Q: The target is phosphinothricin acetyltransferase from Lactobacillaceae: MLSFRPALRTDFERITTIYNQAIQHGNITADLVPETPQQRMVALEEHLDNFHYPLLVLVDDHEVIGYGYLSTYNIRPGYQQTAEVSYYLDMAYRGQGLGTKILRRLLAIAQDQGFDNLVATTFSVNTASNHLLLKHGFTLWGELPNIARNQHGDLLSQQLYGLYLK

The starting nanobody, numbered sequentially along its chain, is: QVQLQESGGGLVQAGGSLRLSCAASGSNSSARQMGWYRQAPGKEREFVAGIYGADFTMYADSVKGRFTISRDNDTVYLQMNSLKPEDTAVYYCAAGAPGLYYKRSGSNYWGQGTQVTVSS

Modelled complex:
């Protein structure tokens, strides 16, 4: 049985396991070194107990199998109506449309919050995430070529996807 | 900007029921995301239930099947059935706070809290 709820501090064992899978993949995030649950919790602390910029977990029969969150695009007031969406899925659960469920839930929340637009940042080589974003109406708004390196030294280009909500 | 007023707390025997209410006034944009948290003495505040958008509800595992959140316009209700002594806490209404871009964890608008005490 699949459900969403706000993340608890006790979820960070599983959240960190999922995030470390993304780190080990090398083409999903610019973090290069696996983290501890405490490090990941500090990184996402602003989303705990926060309805406006929530951190949600996707739970299957008591197991956290994915997560996602909304964040401010930038702390400066002029960006207040723009949010960024981020999402991660346990690799063992890929290929079952579950990334779609996480993204759609966050889109629905962002729409209800009254944001003018959403952005999502990916690497160009993260074709699964890029396809998911395009399928849900995001379009490519920009690219920063060769802006990062993965843990293998490969150059990565960053892509900025955007979606107008109004 | 948003003011939250809780009511309905009190003392109840284990197995009993209470209904909490939270009326929101002021700016209406944050009222779409509302819910309840609770804090027992010496413990951290924890999520209880939330109502997101039109009808999407979420519950803490500890209250699923016993508590029901609902909304009528700018008033949110928490129906608490089958109460247990471990449900004893101050219950806080919360609402999402747009434009609080530099706030840390706990950036919701918060009510003053209402005490719920469940005696064995």
């Amino acid at each position: 049985m699949l459900s969403f709820r706000p993340a608890l501090r006790t979820d960070f064992e599983r959240i960190t396991t999922i995030y470390n899978q993304a780190i080990q993949h090398g083409n999903i995030t610019a973090d290069l070194v696996p983290e501890t649950p405490q490090q990941r919790m500090v990184a996402l602390e602003e989303h705990l107990d926060n309805f406006h910029y929530p951190l949600l977990v996707l739970v299957d029969d008591h197991e956290v199998i994915g997560y996602g969150y909304l964040s401010t695009y930038n702390i400066r007031p002029g960006y207040q109506q723009t949010a960024e969406v981020s999402y991660y899925l346990d690799m063992a659960y890929r290929g079952q449309g579950l990334g779609t469920k996480i993204l759609r839930r966050l889109l629905a929340i962002a729409q209800d919050q009254g944001f003018d637009n959403l952005v999502a940042t990916t690497f160009s080589v993260n074709t699964a995430s890029n396809h998911l974003l395009l399928k849900h109406g995001f379009t490519l708004w920009g690219e920063l070529p060769n802006i990062a390196r993965n843990q293998h030294g490969d150059l990565l280009s960053q892509q900025l996807y955007g979606l107008y909500l109004k | 900007q948003v003011q939250l007023q809780e009511s309905g707390g009190g003392l109840v025997q284990a197995g009993g029921s209470l209904r909490l209410s939270c009326a929101a006034s002021g700016s209406n944009s944050s009222a779409r995301q509302m819910g309840w948290y609770r804090q027992a003495p010496g413990k951290e505040r924890e999520f209880v239930a939330g109502i997101y958008g039109a009808d999407f509800t979420m519950y803490a595992d500890s209250v699923k099947g016993r508590f029901t959140i609902s909304r009528d316009n700018d008033t949110v209700y928490l129906q608490m059935n089958s109460l247990k002594p471990e449900d004893t806490a101050v219950y806080y209404c919360a609402a999402g706070a747009p434009g609080l871009y530099y706030k840390r964890s706990g950036s919701n608008y918060w009510g003053q809290g209402t005490q719920v005490t469940v005696s064995s």

A: The structures and binding outcomes here are all computed, not measured.

Q: What happens on changing the binder's tyrosine 52 to isoleucine, glycine 96 to serine and proline 98 to serine?

A: Tyr52 in CDR2 rests against target Phe51 and Ile109. In CDR3, Gly96 grazes target Phe51 and His52, and Pro98 grazes His52. The variant is a much poorer predicted binder and is dropped. It has no reliable placement, perhaps from losing the aromatic ring, though any of the substitutions could be responsible.

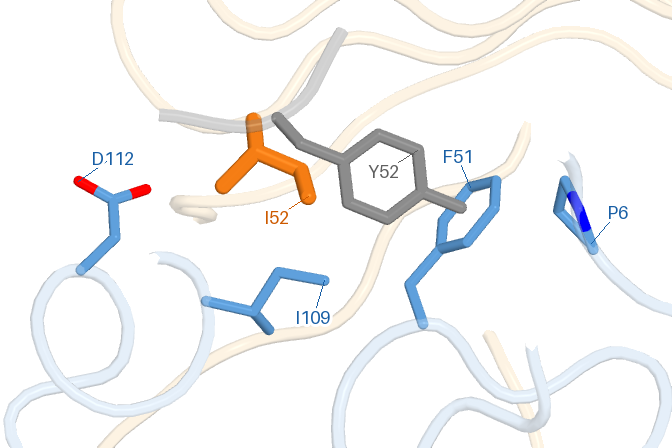
Tyrosine 52 to isoleucine, old side chain gray and new orange, with target Pro6, Phe51, Ile109 and Asp112 in blue. Dashes in these pictures mark polar contacts in a single prediction; some don't hold up in repeat predictions, and the text doesn't count them.

Q: What about tyrosine 101 to asparagine?

A: This CDR3 tyrosine lies against target Ile75 and Pro77. Predicted binding is about the same, so the starting design remains the running best. Asn101 makes no lasting contact, suggesting that the ring's contacts are dispensable.

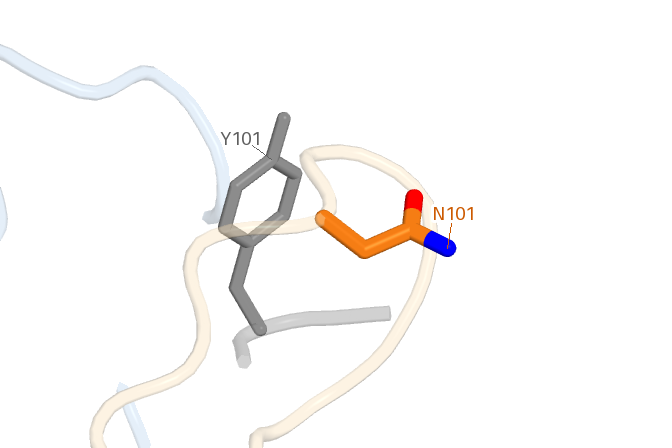
Tyrosine 101 to asparagine, with the old binder laid onto the new pose.

Q: And phenylalanine 56 to tyrosine with methionine 58 to arginine?

A: Both are in CDR2, where Phe56 meets target Arg105 and Met58 nestles among target Phe4, Arg5, Pro6 and Leu56. The pair gives a far poorer predicted binder and is discarded. No dependable pose emerges. A charge may be unwelcome in that largely nonpolar patch, but the added hydroxyl could also matter.

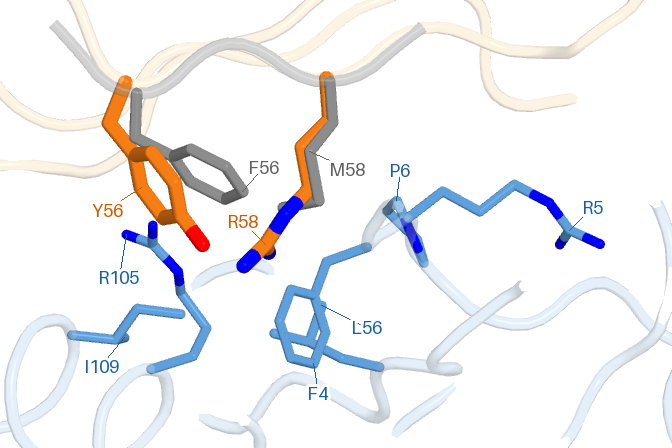
Methionine 58 to arginine and phenylalanine 56 to tyrosine, laid onto the earlier pose near target Phe4, Pro6, Leu56 and Arg105.

Q: How about arginine 104 to leucine and serine 105 to glycine?

A: These CDR3 residues only brush target Glu46. The variant is a poorer predicted binder and is not kept. Its placement is uncertain, and such faint contacts explain little, though lost charge attraction or a looser loop might contribute.

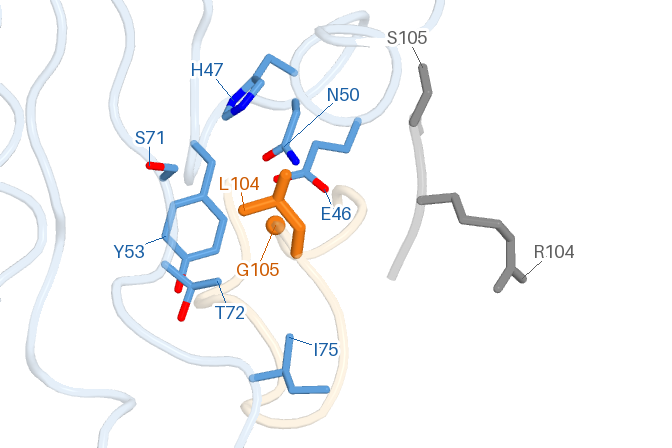
Arginine 104 to leucine and serine 105 to glycine, laid onto the earlier pose near target Glu46, Asn50 and Ile75.

Q: What does methionine 58 to glutamate do?

A: Met58 is the side chain covering target Phe4, Arg5, Pro6 and Leu56. This substitution alone makes a much poorer predicted binder, so methionine stays. The variant cannot be placed reliably. Burying a carboxylate among nonpolar groups probably costs more than the nearby target Arg5 can repay.

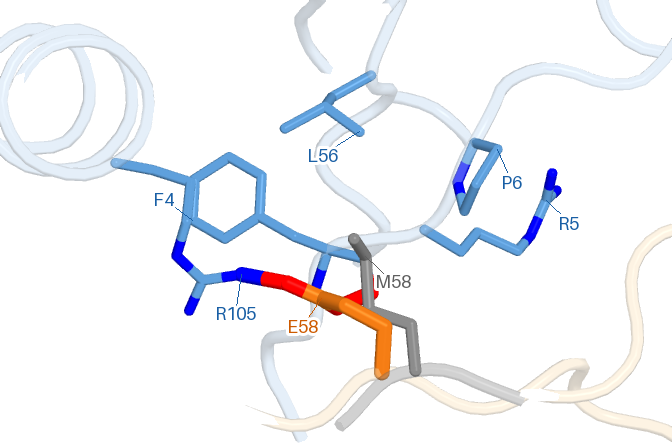
Methionine 58 to glutamate beside target Phe4, Arg5, Pro6 and Leu56.

Q: What of glutamine 33 to valine, glycine 96 to alanine and tyrosine 102 to asparagine?

A: Gln33 in CDR1 contacts target Phe51 and Gln113. In CDR3, Gly96 skims target Phe51 and His52, while Tyr102 has no regular partner. This is a better predicted binder and becomes the running best. Val33 keeps only the Phe51 contact, Ala96 now sits firmly against Phe51 and His52, and Asn102 remains free. Small nonpolar groups plausibly enclose the target's ring more snugly, although no single substitution can be credited.

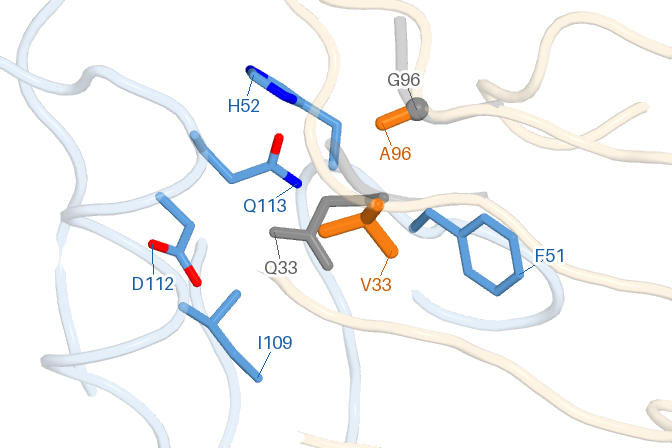
Glutamine 33 to valine and glycine 96 to alanine, with target Phe51, His52 and Gln113.

Q: And lysine 103 to leucine?

A: Lys103 in CDR3 has no persistent contact with the target. The variant is a far poorer predicted binder and is set aside. It lacks a trustworthy pose, and the contacts do not explain why.

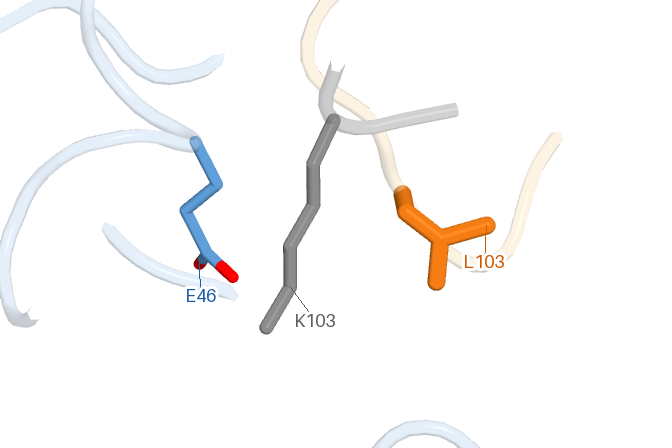
Lysine 103 to leucine, laid onto the earlier pose near target Glu46.

Q: What comes of arginine 32 to lysine with serine 105 to alanine?

A: Arg32 in CDR1 leans on target Asp112, while Ser105 now has no stable partner. The result is a comparable predicted binder, and neither substitution is carried forward. Lys32 still meets Asp112 and Ala105 stays unengaged, so one long, positive side chain seems able to replace another at position 32.

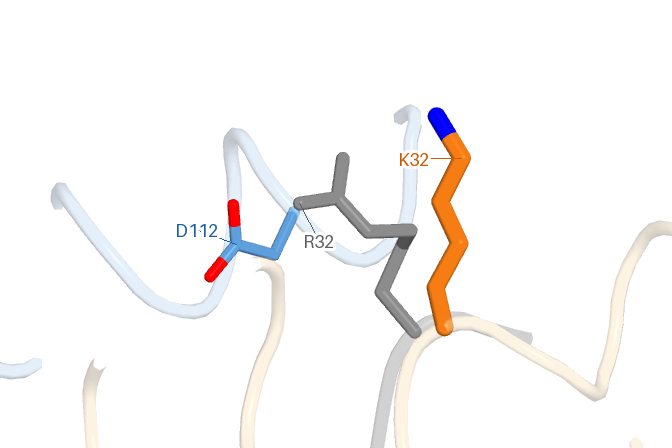
Arginine 32 to lysine beside target Asp112.

Q: What about lysine 103 to serine?

A: Again, the lysine holds nothing on the target steadily. Predicted binding is essentially unchanged, and the running best stands. Ser103 is also unengaged, while binder Arg45 gains a salt bridge to target Asp49. The lysine's charge thus appears unnecessary, and the trouble with leucine may be a hydrophobic group altering the loop.

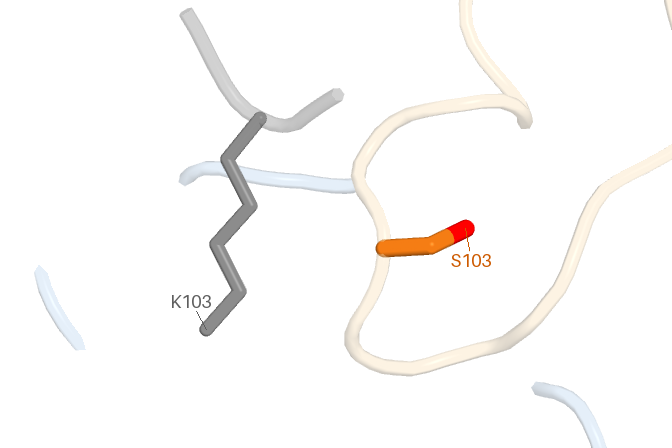
Lysine 103 to serine, with the old binder laid onto the new pose.

Q: How do arginine 32 to tyrosine, alanine 94 to leucine and asparagine 108 to valine fare?

A: Arg32 touches target Asp112. Ala94 and Asn108 in CDR3 both contact target Phe51, and Asn108 hydrogen-bonds to the backbone of target Asp49 and Phe51. A much poorer predicted binder results, and it is dropped. No convincing pose remains. Valine's side chain cannot make those bonds and leucine may crowd the ring, but the effects are not separable.

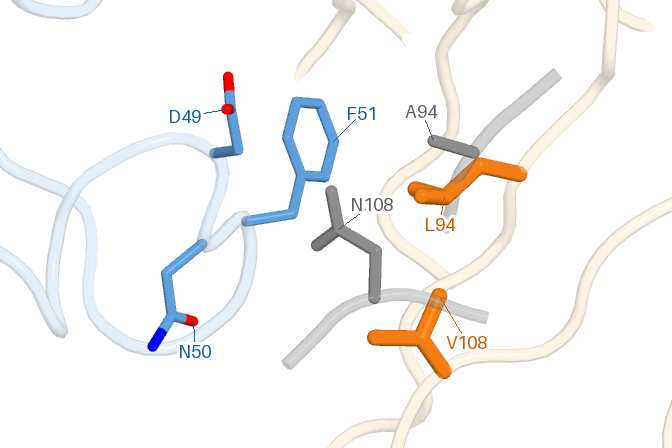
Asparagine 108 to valine and alanine 94 to leucine, with target Asp49, Asn50 and Phe51.

Q: And methionine 34 to glutamate, proline 98 to glycine and asparagine 108 to proline?

A: Met34 in CDR1 just reaches target Phe51, Pro98 rests on target His52, and Asn108 bonds to the target's backbone. This too is a far poorer predicted binder and is left behind. Its pose is unresolved. Losing the asparagine's amide is again a possible cause, as are the added charge and altered loop flexibility.

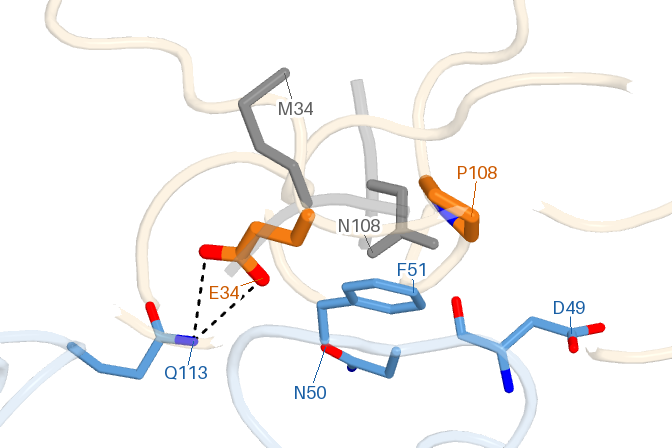
Asparagine 108 to proline and methionine 34 to glutamate, with target Asp49, Asn50, Phe51 and Gln113.

Q: What about glycine 35 to threonine, alanine 95 to methionine and serine 107 to asparagine?

A: Gly35 in CDR1 and Ala95 in CDR3 lightly contact target Phe51, while Ser107 in CDR3 hydrogen-bonds to target Asn50. The variant is a much poorer predicted binder, leaving the running best in place. It has no well-defined placement. Each residue grows, so crowding around Phe51 or within the nanobody is plausible.

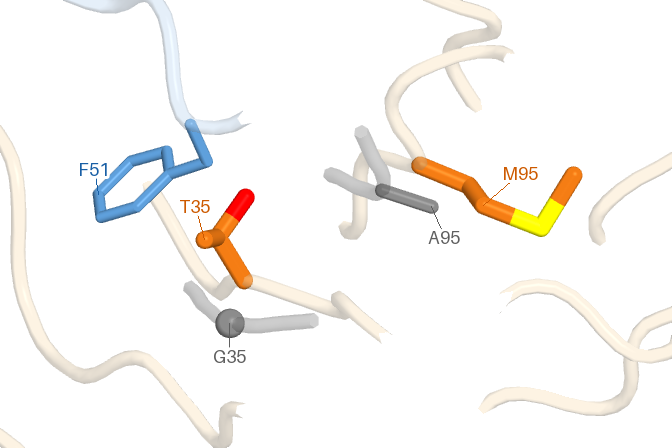
Glycine 35 to threonine and alanine 95 to methionine near target Phe51.

Q: What follows from aspartate 55 to glycine and phenylalanine 56 to isoleucine?

A: In CDR2, Asp55 has no consistent partner and Phe56 lies along target Arg105. Together the substitutions make a better predicted binder, the new running best. Gly55 stays free and Ile56 keeps the Arg105 contact. Binder Arg32 now reaches target Gln113, while target Asp112 gains a contact with binder Tyr52 and a hydrogen bond from the backbone of binder Ala54. The loop may settle closer through either substitution or both.

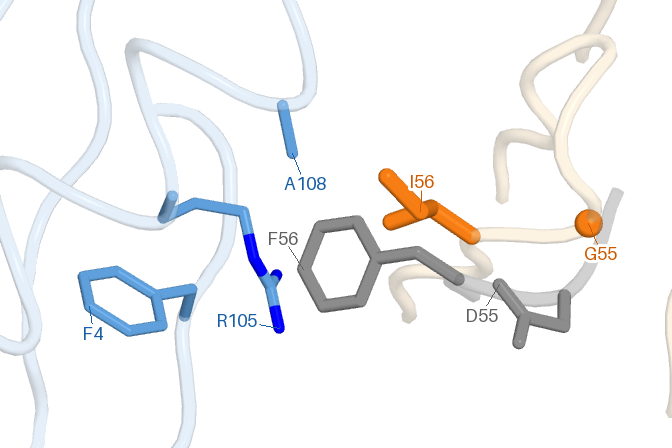
Phenylalanine 56 to isoleucine and aspartate 55 to glycine, with target Phe4, Arg105 and Ala108.

Q: And tyrosine 52 to alanine, isoleucine 56 to valine and arginine 104 to threonine?

A: Tyr52 now hydrogen-bonds to the backbone of target Phe51 and lies against target Ile109, Asp112 and Gln113. Ile56 meets target Arg105, and Arg104 grazes target Ile75. This is a far poorer predicted binder and is not adopted. Ala52 scarcely reaches Asp112, Val56 retains Arg105, and Thr104 is unengaged. Binder Tyr101 picks up target Pro77 and binder Ser107 bonds to target Asn50, without compensating. The missing tyrosine is the likeliest cause, though it is not isolated.

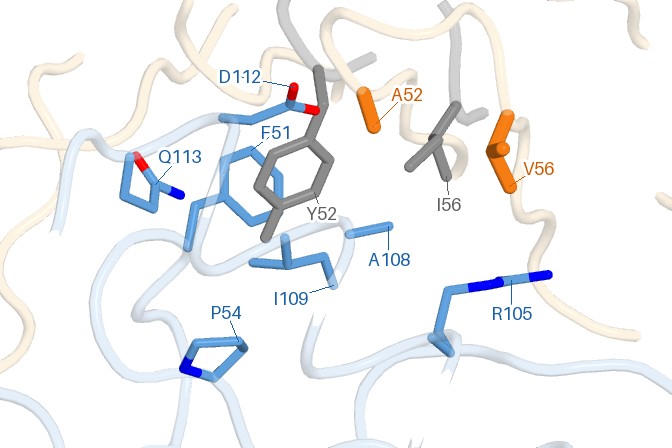
Tyrosine 52 to alanine and isoleucine 56 to valine, with target Phe51, Arg105, Ile109, Asp112 and Gln113.

Q: What does glycine 53 to aspartate do?

A: Gly53 in CDR2 hydrogen-bonds through its backbone to target Asp112. The variant is a better predicted binder and takes over as the running best. Asp53 makes the same bond, so the contacts do not account for the gain. Replacing glycine might steady the loop.

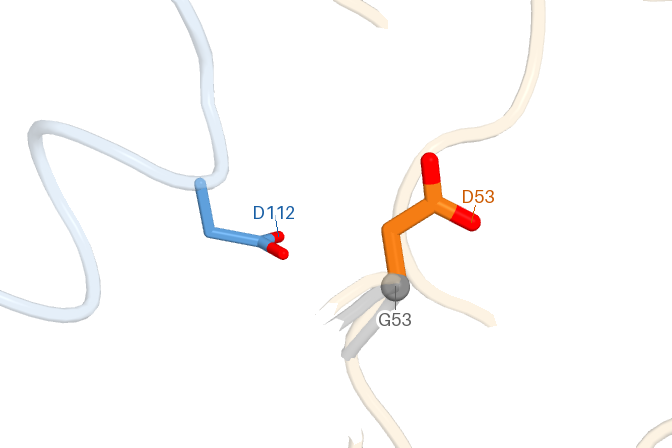
Glycine 53 to aspartate beside target Asp112.

Q: Which design is best overall?

A: It is this one: QVQLQESGGGLVQAGGSLRLSCAASGSNSSARVMGWYRQAPGKEREFVAGIYDAGITMYADSVKGRFTISRDNDTVYLQMNSLKPEDTAVYYCAAAAPGLYNKRSGSNYWGQGTQVTVSS

It carries glutamine 33 to valine, glycine 53 to aspartate, aspartate 55 to glycine, phenylalanine 56 to isoleucine, glycine 96 to alanine and tyrosine 102 to asparagine. It is a far better predicted binder than the start, with moderate confidence in its modelled interface.

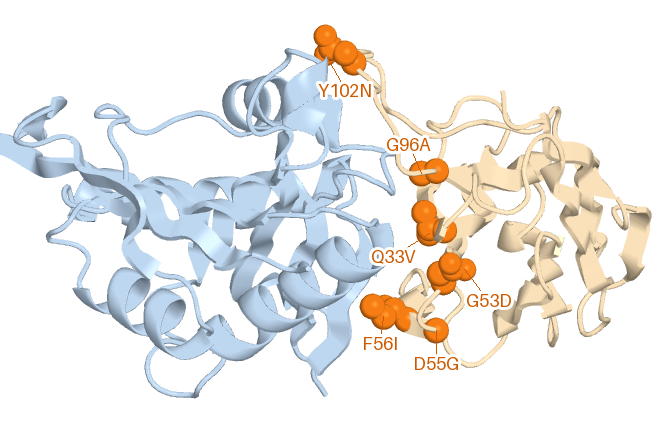
The final complex, target pale blue and binder pale orange, with side chains that differ from the start as orange spheres.

Q: What does this target want from a binder?

A: The predictions favor a close nonpolar fit around target Phe51, with small side chains at binder positions 33 and 96 and the framework rings of Tyr37 and Phe47. Beside them, binder Ser107 and Asn108 supply hydrogen bonds to target residues 49 to 51.

In CDR2, they favor tyrosine at 52, methionine at 58 against target Phe4, Pro6 and Leu56, and a loop bearing Asp53, Gly55 and Ile56 that offers backbone hydrogen bonds to target Asp112. Framework Glu44, Arg45 and Asp61 form modelled salt bridges with target Arg9, Asp49 and Arg5, respectively, though no variant tests them.

The clearest things to avoid are glutamate at binder position 58 and leucine at 103. Less certainly, since the evidence comes from combined substitutions, the predictions disfavor arginine at 58, losing Tyr52 or Asn108, and adding bulk at 35, 94 or 95.